Biochemist: This site has a cysteine tucked into a helix studded with acidic residues. It belongs to a DUF6630 domain-containing protein from Pseudomonas, and the binder is a nanobody.

The target sequence is: MNPIDPLSFQRIITAHGNVEGAAYFDAEESLVHDVFADRIVFQTNYLDYRSYEVDLAEGSVRVRKTRLDNYSRGHKAQVIDDDMDDEDWAELGSLWQRLSHDLDTQEQGPQPDLAETLADLFDCLFDEARAQALIQNIPVPTGQWDWAWTQVESALTEANQLAGFEWKEWSSYGVDAVNALAPLRQLGIEIPAPERKAIDAINRANDWERALLQYFNAQLEAHDLKLLAIGTHFDEYQAFACLPMNGLGLINALEIMGRLGIVYKY

The starting nanobody is: EVQLVESGGGVVQPGGSLRLSCAASGFRISSRIVYWYRQAAGIERELIATIHANGILNYVDSVKGRFTISRDNSENTMYLQMNSLRAEDTGLYYCARPKHVWSDESYWGQGTLVTVSS

Here is the predicted structure of the unmutated complex.
Amino acid sequence: MNPIDPLSFQRIITAHGNVEGAAYFDAEESLVHDVFADRIVFQTNYLDYRSYEVDLAEGSVRVRKTRLDNYSRGHKAQVIDDDMDDEDWAELGSLWQRLSHDLDTQEQGPQPDLAETLADLFDCLFDEARAQALIQNIPVPTGQWDWAWTQVESALTEANQLAGFEWKEWSSYGVDAVNALAPLRQLGIEIPAPERKAIDAINRANDWERALLQYFNAQLEAHDLKLLAIGTHFDEYQAFACLPMNGLGLINALEIMGRLGIVYKY
Amino acid sequence: EVQLVESGGGVVQPGGSLRLSCAASGFRISSRIVYWYRQAAGIERELIATIHANGILNYVDSVKGRFTISRDNSENTMYLQMNSLRAEDTGLYYCARPKHVWSDESYWGQGTLVTVSS
């Protein structure tokens, strides 16, 4: 049964949606959903990248379930339509409940100041001296949808805490790129190249992207470090940040990233 | 300069209520995860409640249903409403906020004492 009330849906997209898609960060799932002026696209963590596109049609909430065809990693995939089953409706209900609750709670405050929110993030991500220097140099927001990410990407790169590589190259070039990051070099950490058996197991996993991140993170955890895929969205070429696993400190930083439209996976 | 100042502690009988306040300065309480700890005599500090920037709340089981964390963003103040107080709730109550990810430290208040006794 469709869990989404048409009046509540209309209110959310009117208050929060825009033509380019306002990003909503679902902290429970570590996913970004897009809120447009006329629809919401919910993402999932399934291997087939299923999503739910929700809009209003003739006064009723309409849901379109899509997924990628079942192989095209590193190739252009085709979007195919699928039917909603009971598990899909339950999942959509949970996604909708969290999104609508969080956005309703946020409507009571003043409009977010992007520069102030970015300053808050820098204060969470870097030590006092570096954060101070970064905050003093925050440029005037340009209105570009990726303005905040551009600043964060630059700051993490300057600190040598961000690597870029293609997901499919994770087990070779990716290992080298991660080993070159400052947090690893400073502690003398070297993640070994995975054995063929491990590569095959990860590539067959239901959520192989998280499985490969777990290969890194199983070895980083003993050093209180975490590797995250990070950016405005997930793509074939991806940025990966190495940050401390600092309990509530990291959670706080990730929540501010969500307010800036920055997504992560680990 | 980041500061947190607790108030509202006192002596109360079992079953009574208290409301603690945590006045914040040097940062926006709406933009940070903020939390309450308590420390009973002879026991390590215990995280009891958190309020996230997005409004999500977490409680330890021993206070769930009895304590409510909230905030007033216009006053830059967090609250802890404590109902149905028990003797084991006696202790020093602190509010805190994490520093940056590379530090294990938090900014702490001075604490406010809650005594539950007949």

Structural biologist: Every structure here is a computational estimate, as is every rise, fall or lack of change in binding; none is measured. Numbering runs sequentially along each chain, with no antibody scheme.

Biochemist: Each round alters the best nanobody so far, the parent. Could Arg28 to Pro with His100 to Phe cost it some grip?

Structural biologist: Yes, the predicted grip loosens greatly. In the parent, Arg28 in CDR1 forms a salt bridge with target Glu116, while His100 in CDR3 rests against target Cys124, Phe126 and Asp127. Proline cannot keep that bridge, but the variant has no reliable pose, and either swap could be responsible.

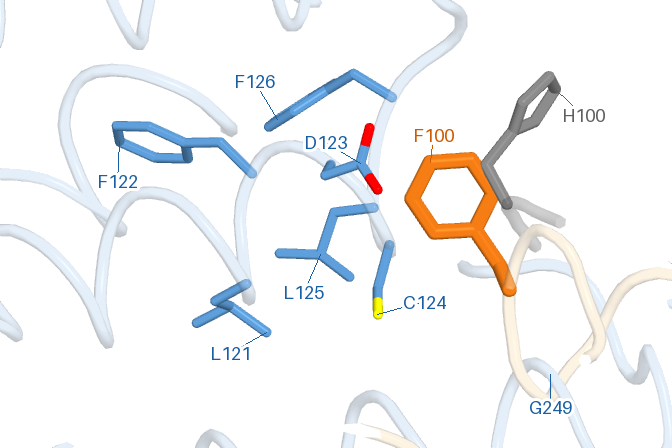
His100 to Phe, overlaid on the parent's pose, with the old side chain gray, the new one orange, and target residues including Cys124 and Phe126 blue. Throughout, dashed lines are the polar contacts of just the one model drawn; only those that persist from model to model count as bonds in the text.

Biochemist: Say whether Arg32 to Asn with Asp104 to Pro raises binding.

Structural biologist: It does in the prediction, and this becomes the parent. Position 32 in CDR1 trades salt bridges to target Asp120 and Asp123 for a hydrogen bond to target Asn252. Position 104 in CDR3 only grazes target Asn246, before and after. Proline might steady the loop, but the two effects can't be separated.

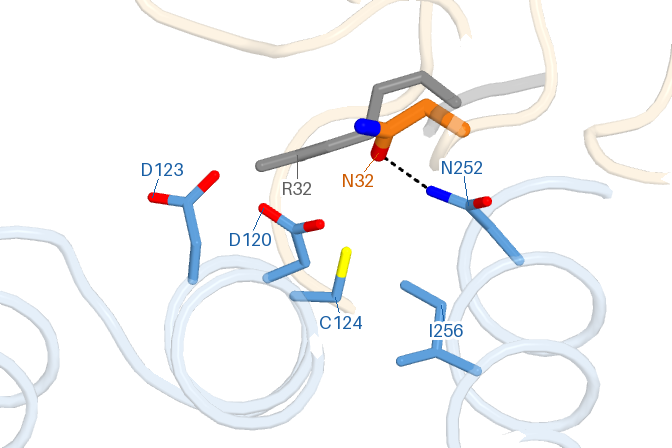
Arg32 to Asn, near target Asp120, Asp123, Cys124 and Asn252.

Biochemist: Does the variant with Gly55 to Ser and Trp102 to Ile bind more tightly than the parent?

Structural biologist: No; modelled binding is far weaker, with no dependable pose. Gly55 in CDR2 has no lasting contact. Trp102 in CDR3 hydrogen-bonds to the backbone of target Leu125 and lies against Gln161, Pro183, Leu225 and Pro244. Isoleucine lacks its broad ring and NH donor, a plausible cause, though not an isolated one.

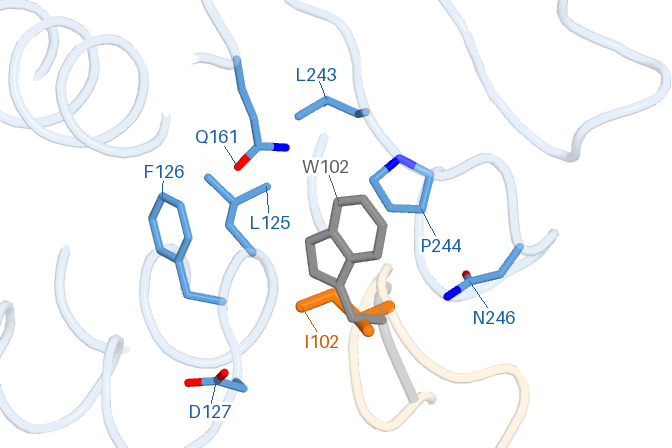
Trp102 to Ile, among target Leu125, Gln161 and Pro244.

Biochemist: I wonder whether Ser31 to Glu with Trp102 to Ser makes a weaker binder.

Structural biologist: Yes, a much weaker one is predicted, and it can't be placed with confidence. Ser31 in CDR1 hydrogen-bonds to target Asp120, which could repel a glutamate. The tryptophan ring disappears too, so the blame may be shared.

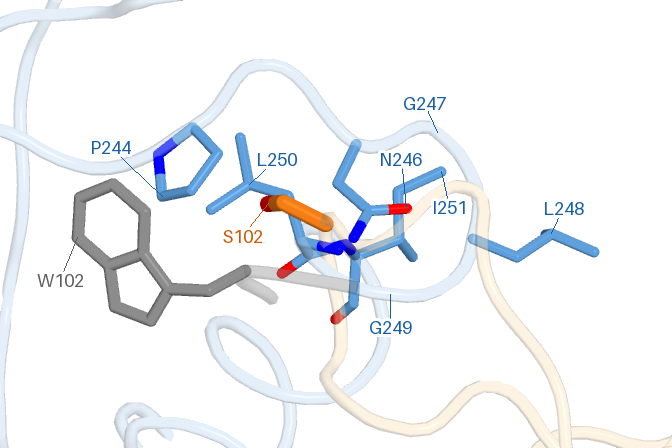
Trp102 to Ser, overlaid on the parent's pose, with target Pro244, Asn246 and Leu248.

Biochemist: Will Asn32 to Phe let the binder engage the target more strongly?

Structural biologist: Yes, far more strongly by prediction, making this the new parent. The hydrogen bond to target Asn252 gives way to a ring lying across Asp120, Cys124 and Asn252. The pose shifts: binder Pro98 leaves target Asn252, the backbone of binder Ser31 bonds to it, and binder His100 bonds to target Glu128. Covering the cysteine patch seems more valuable than a small polar contact.

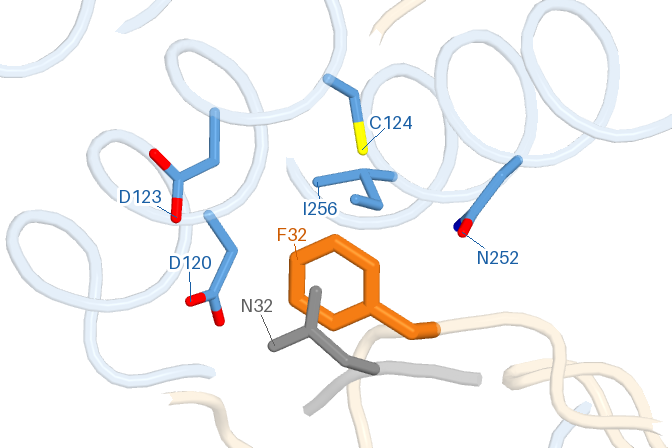
Asn32 to Phe, beside target Asp120, Cys124 and Asn252.

Biochemist: Could Asn58 to Phe with Pro104 to Tyr loosen the grip?

Structural biologist: No, the computed grip stays about as before, and the parent stands. Position 58 in CDR2 makes no steady contact either way. Tyr104 bonds to the backbone of target Asp224 and meets Pro244, Met245 and Asn246, but binder His100 and Ser103 lose hydrogen bonds. The gains and losses may cancel.

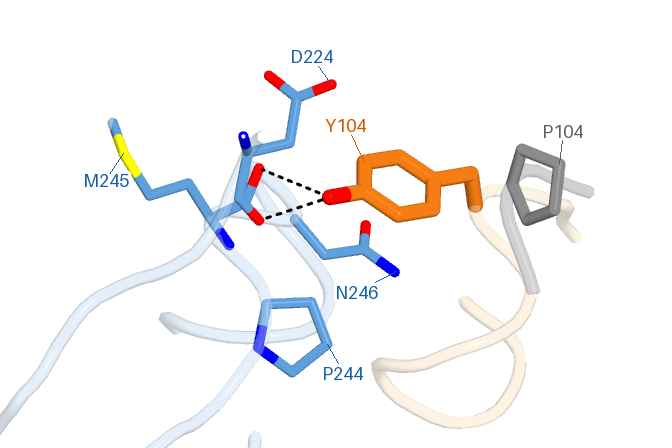
Pro104 to Tyr, with target Asp224, Pro244, Met245 and Asn246.

Biochemist: Tell me whether Asn58 to Tyr raises binding.

Structural biologist: It doesn't; predicted binding is flat, so the parent is unchanged. Neither side chain keeps hold of the target, which probably explains the indifference.

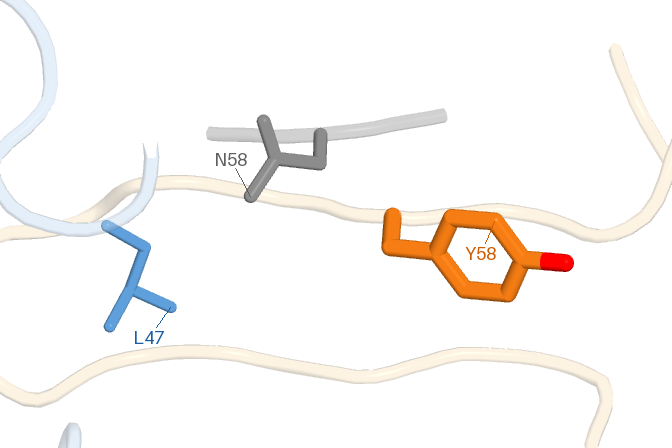
Asn58 to Tyr, shown with target Leu47.

Biochemist: Does the Val101 to Phe variant bind more tightly than the parent?

Structural biologist: No; computed binding is far weaker. Val101 in CDR3 nestles against target Leu125 and Pro244, while its backbone bonds to Cys124 and Asn246. Phenylalanine keeps all that and also reaches target Leu243, Gly249 and Ala253, though binder His100 loses its bond to target Glu128. The contacts don't readily explain so large a drop; perhaps the ring crowds a snug pocket.

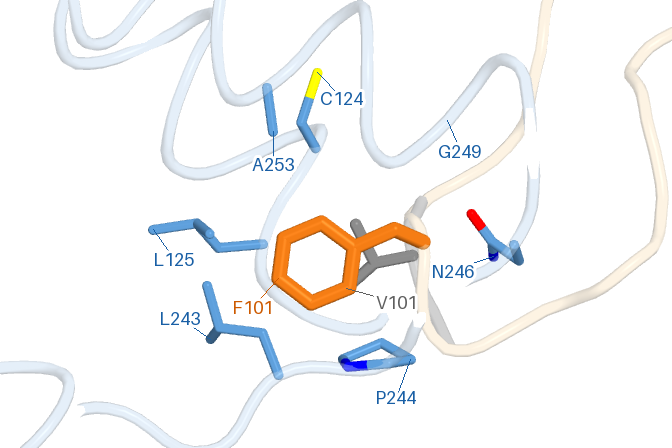
Val101 to Phe, among target Leu125, Leu243, Pro244 and Ala253.

Biochemist: Would His100 to Val together with Val101 to Phe make a weaker binder?

Structural biologist: Yes, far weaker in the prediction, with no trustworthy pose. Valine can't reproduce the histidine side chain's hydrogen bond to target Glu128. But Phe101 is already very costly alone, so this says little about position 100.

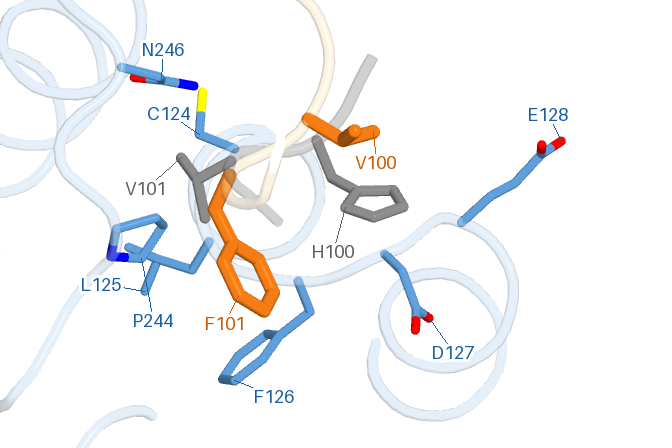
His100 to Val and Val101 to Phe, with target Cys124 through Glu128, Pro244 and Asn246.

Biochemist: Will Phe32 to Asn with Ala53 to Asp engage the target more strongly?

Structural biologist: No, it is expected to engage much less strongly, and its placement is uncertain. This removes the ring that helped over target Cys124. Ala53 in CDR2 just brushes target Glu255, so aspartate may add charge repulsion, though its share is unknown.

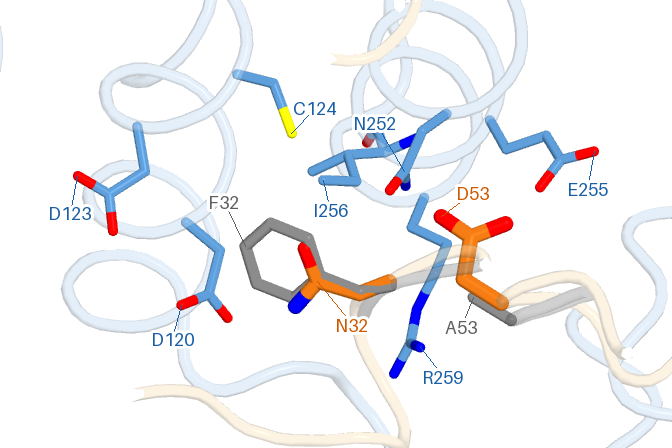
Phe32 to Asn and Ala53 to Asp, overlaid on the parent's pose, with target Cys124, Asn252 and Glu255.

Biochemist: Could His52 to Asn with Asn54 to Val cost some grip?

Structural biologist: Yes, the modelled grip loosens. Both sit in CDR2. Asn52 still touches and hydrogen-bonds to target Glu255, as histidine does, while Val54 gives up only glancing contact with target Ser30 and Glu255. The contacts leave this loss largely unexplained.

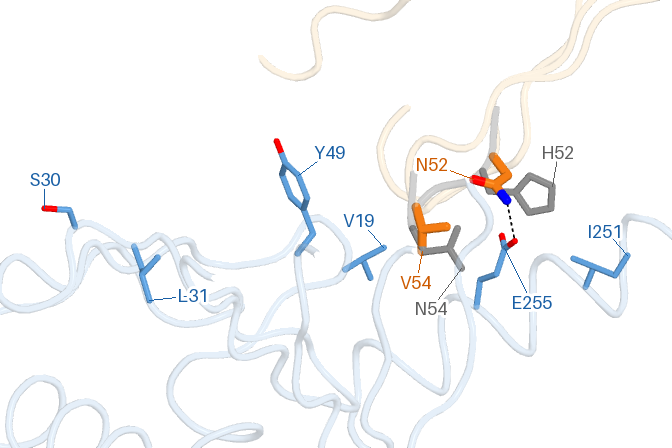
His52 to Asn and Asn54 to Val, with target Ser30, Ile251 and Glu255.

Biochemist: Say whether Ala53 to Val with Asn58 to Tyr raises binding.

Structural biologist: It does, as computed, and both swaps enter the parent. Where alanine hardly reaches target Glu255, valine leans on Glu255 and Arg259, with a backbone hydrogen bond to the glutamate. Tyr58 has no steady contact and is neutral alone, so valine's extra bulk probably supplies the gain.

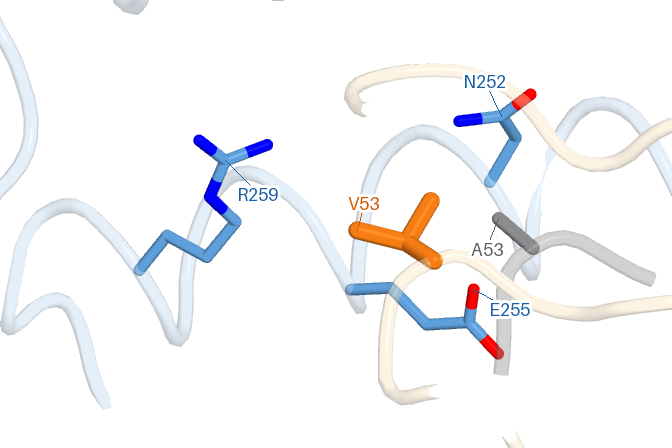
Ala53 to Val, beside target Asn252, Glu255 and Arg259.

Biochemist: Does Val53 to Leu bind more tightly than that parent?

Structural biologist: No, predicted binding is essentially unchanged, and valine stays. Leucine also reaches target Ile256, and the backbone bond moves from Glu255 to Arg259. Either aliphatic side chain seems to cover this spot adequately.

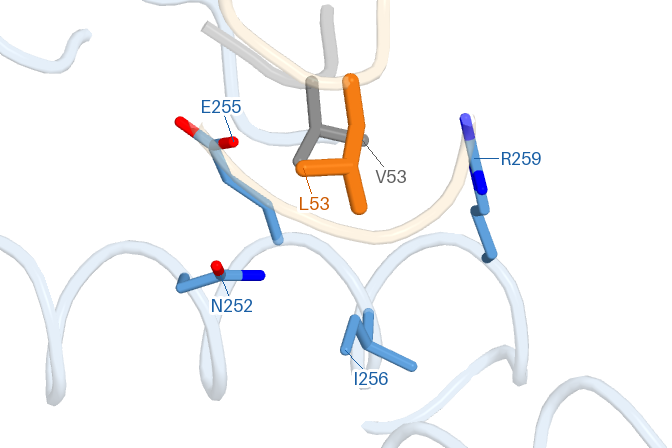
Val53 to Leu, beside target Glu255, Ile256 and Arg259.

Biochemist: I wonder if Phe32 to Tyr with Ile33 to Ser weakens the binder.

Structural biologist: Yes, it is predicted to be far weaker. Tyr32 stays on target Cys124 and bonds to Asp123, but no longer covers Asp120 or Asn252. Ile33 in CDR1 lies against target Leu248, Ile251, Asn252 and Glu255, whereas serine only hydrogen-bonds to Asn252. Binder His52 also loses its bond to target Glu255. Lost nonpolar packing is a likely cause, from either swap or both.

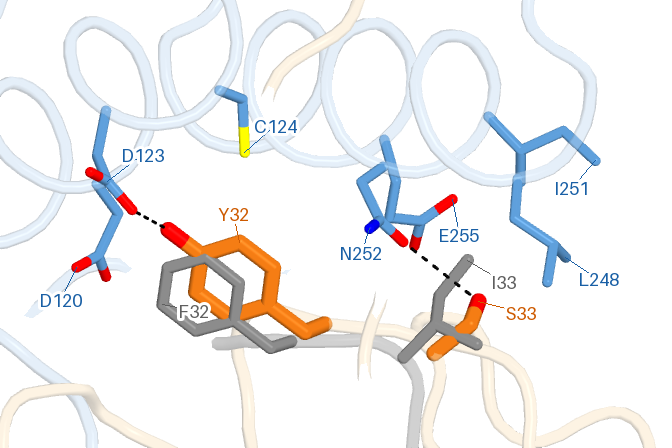
Phe32 to Tyr and Ile33 to Ser, with target Asp123, Cys124, Leu248, Ile251 and Asn252.

Biochemist: Will His52 to Thr with Trp102 to Phe let it engage more strongly?

Structural biologist: No, far less strongly in the model, and the pose shifts. Thr52 keeps a hydrogen bond to target Glu255 but loses the packing. Phe102 still meets target Gln161 and Pro244, yet loses Phe126, Pro183 and the bond to Leu125's backbone. An aromatic ring alone may not suffice, though the paired swap clouds that inference.

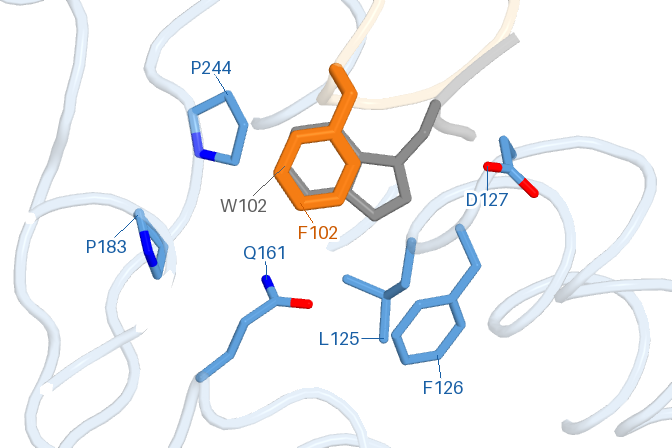
Trp102 to Phe, among target Leu125, Phe126, Gln161, Pro183 and Pro244.

Biochemist: Which design ranks highest overall?

Structural biologist: The one carrying Arg32 to Phe, Ala53 to Val, Asn58 to Tyr and Asp104 to Pro. Its predicted binding is far better than the start's, with a confidently modelled interface.

Its sequence is: EVQLVESGGGVVQPGGSLRLSCAASGFRISSFIVYWYRQAAGIERELIATIHVNGILYYVDSVKGRFTISRDNSENTMYLQMNSLRAEDTGLYYCARPKHVWSPESYWGQGTLVTVSS

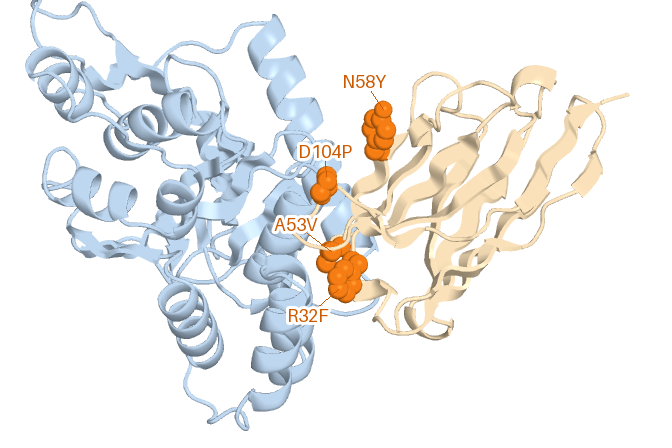
The whole final complex, with the target pale blue, the binder pale orange, and side chains that differ from the start as orange spheres.

Biochemist: So what does this target want from a binder?

Structural biologist: Despite its acidic surface, the predictions favor well-fitted packing edged by polar contacts. In CDR1, that means phenylalanine at 32 over target Cys124 and probably isoleucine at 33 against target Leu248 and Ile251, with binder Arg28 and Ser31 meeting the nearby carboxylates. In CDR2, they favor valine or leucine at 53, with His52 retained against target Glu255. In CDR3, they favor a compact valine at 101 between His100 and Trp102.

Positions 58 and 104 look tolerant, while support for keeping 28, 31, 33, 52, 100 and 102 rests on contacts and paired swaps. The predictions argue against a bulky ring at 101 and, more tentatively, against shrinking Trp102, putting small polar residues at 32 or 33, or placing acids at 31 or 53.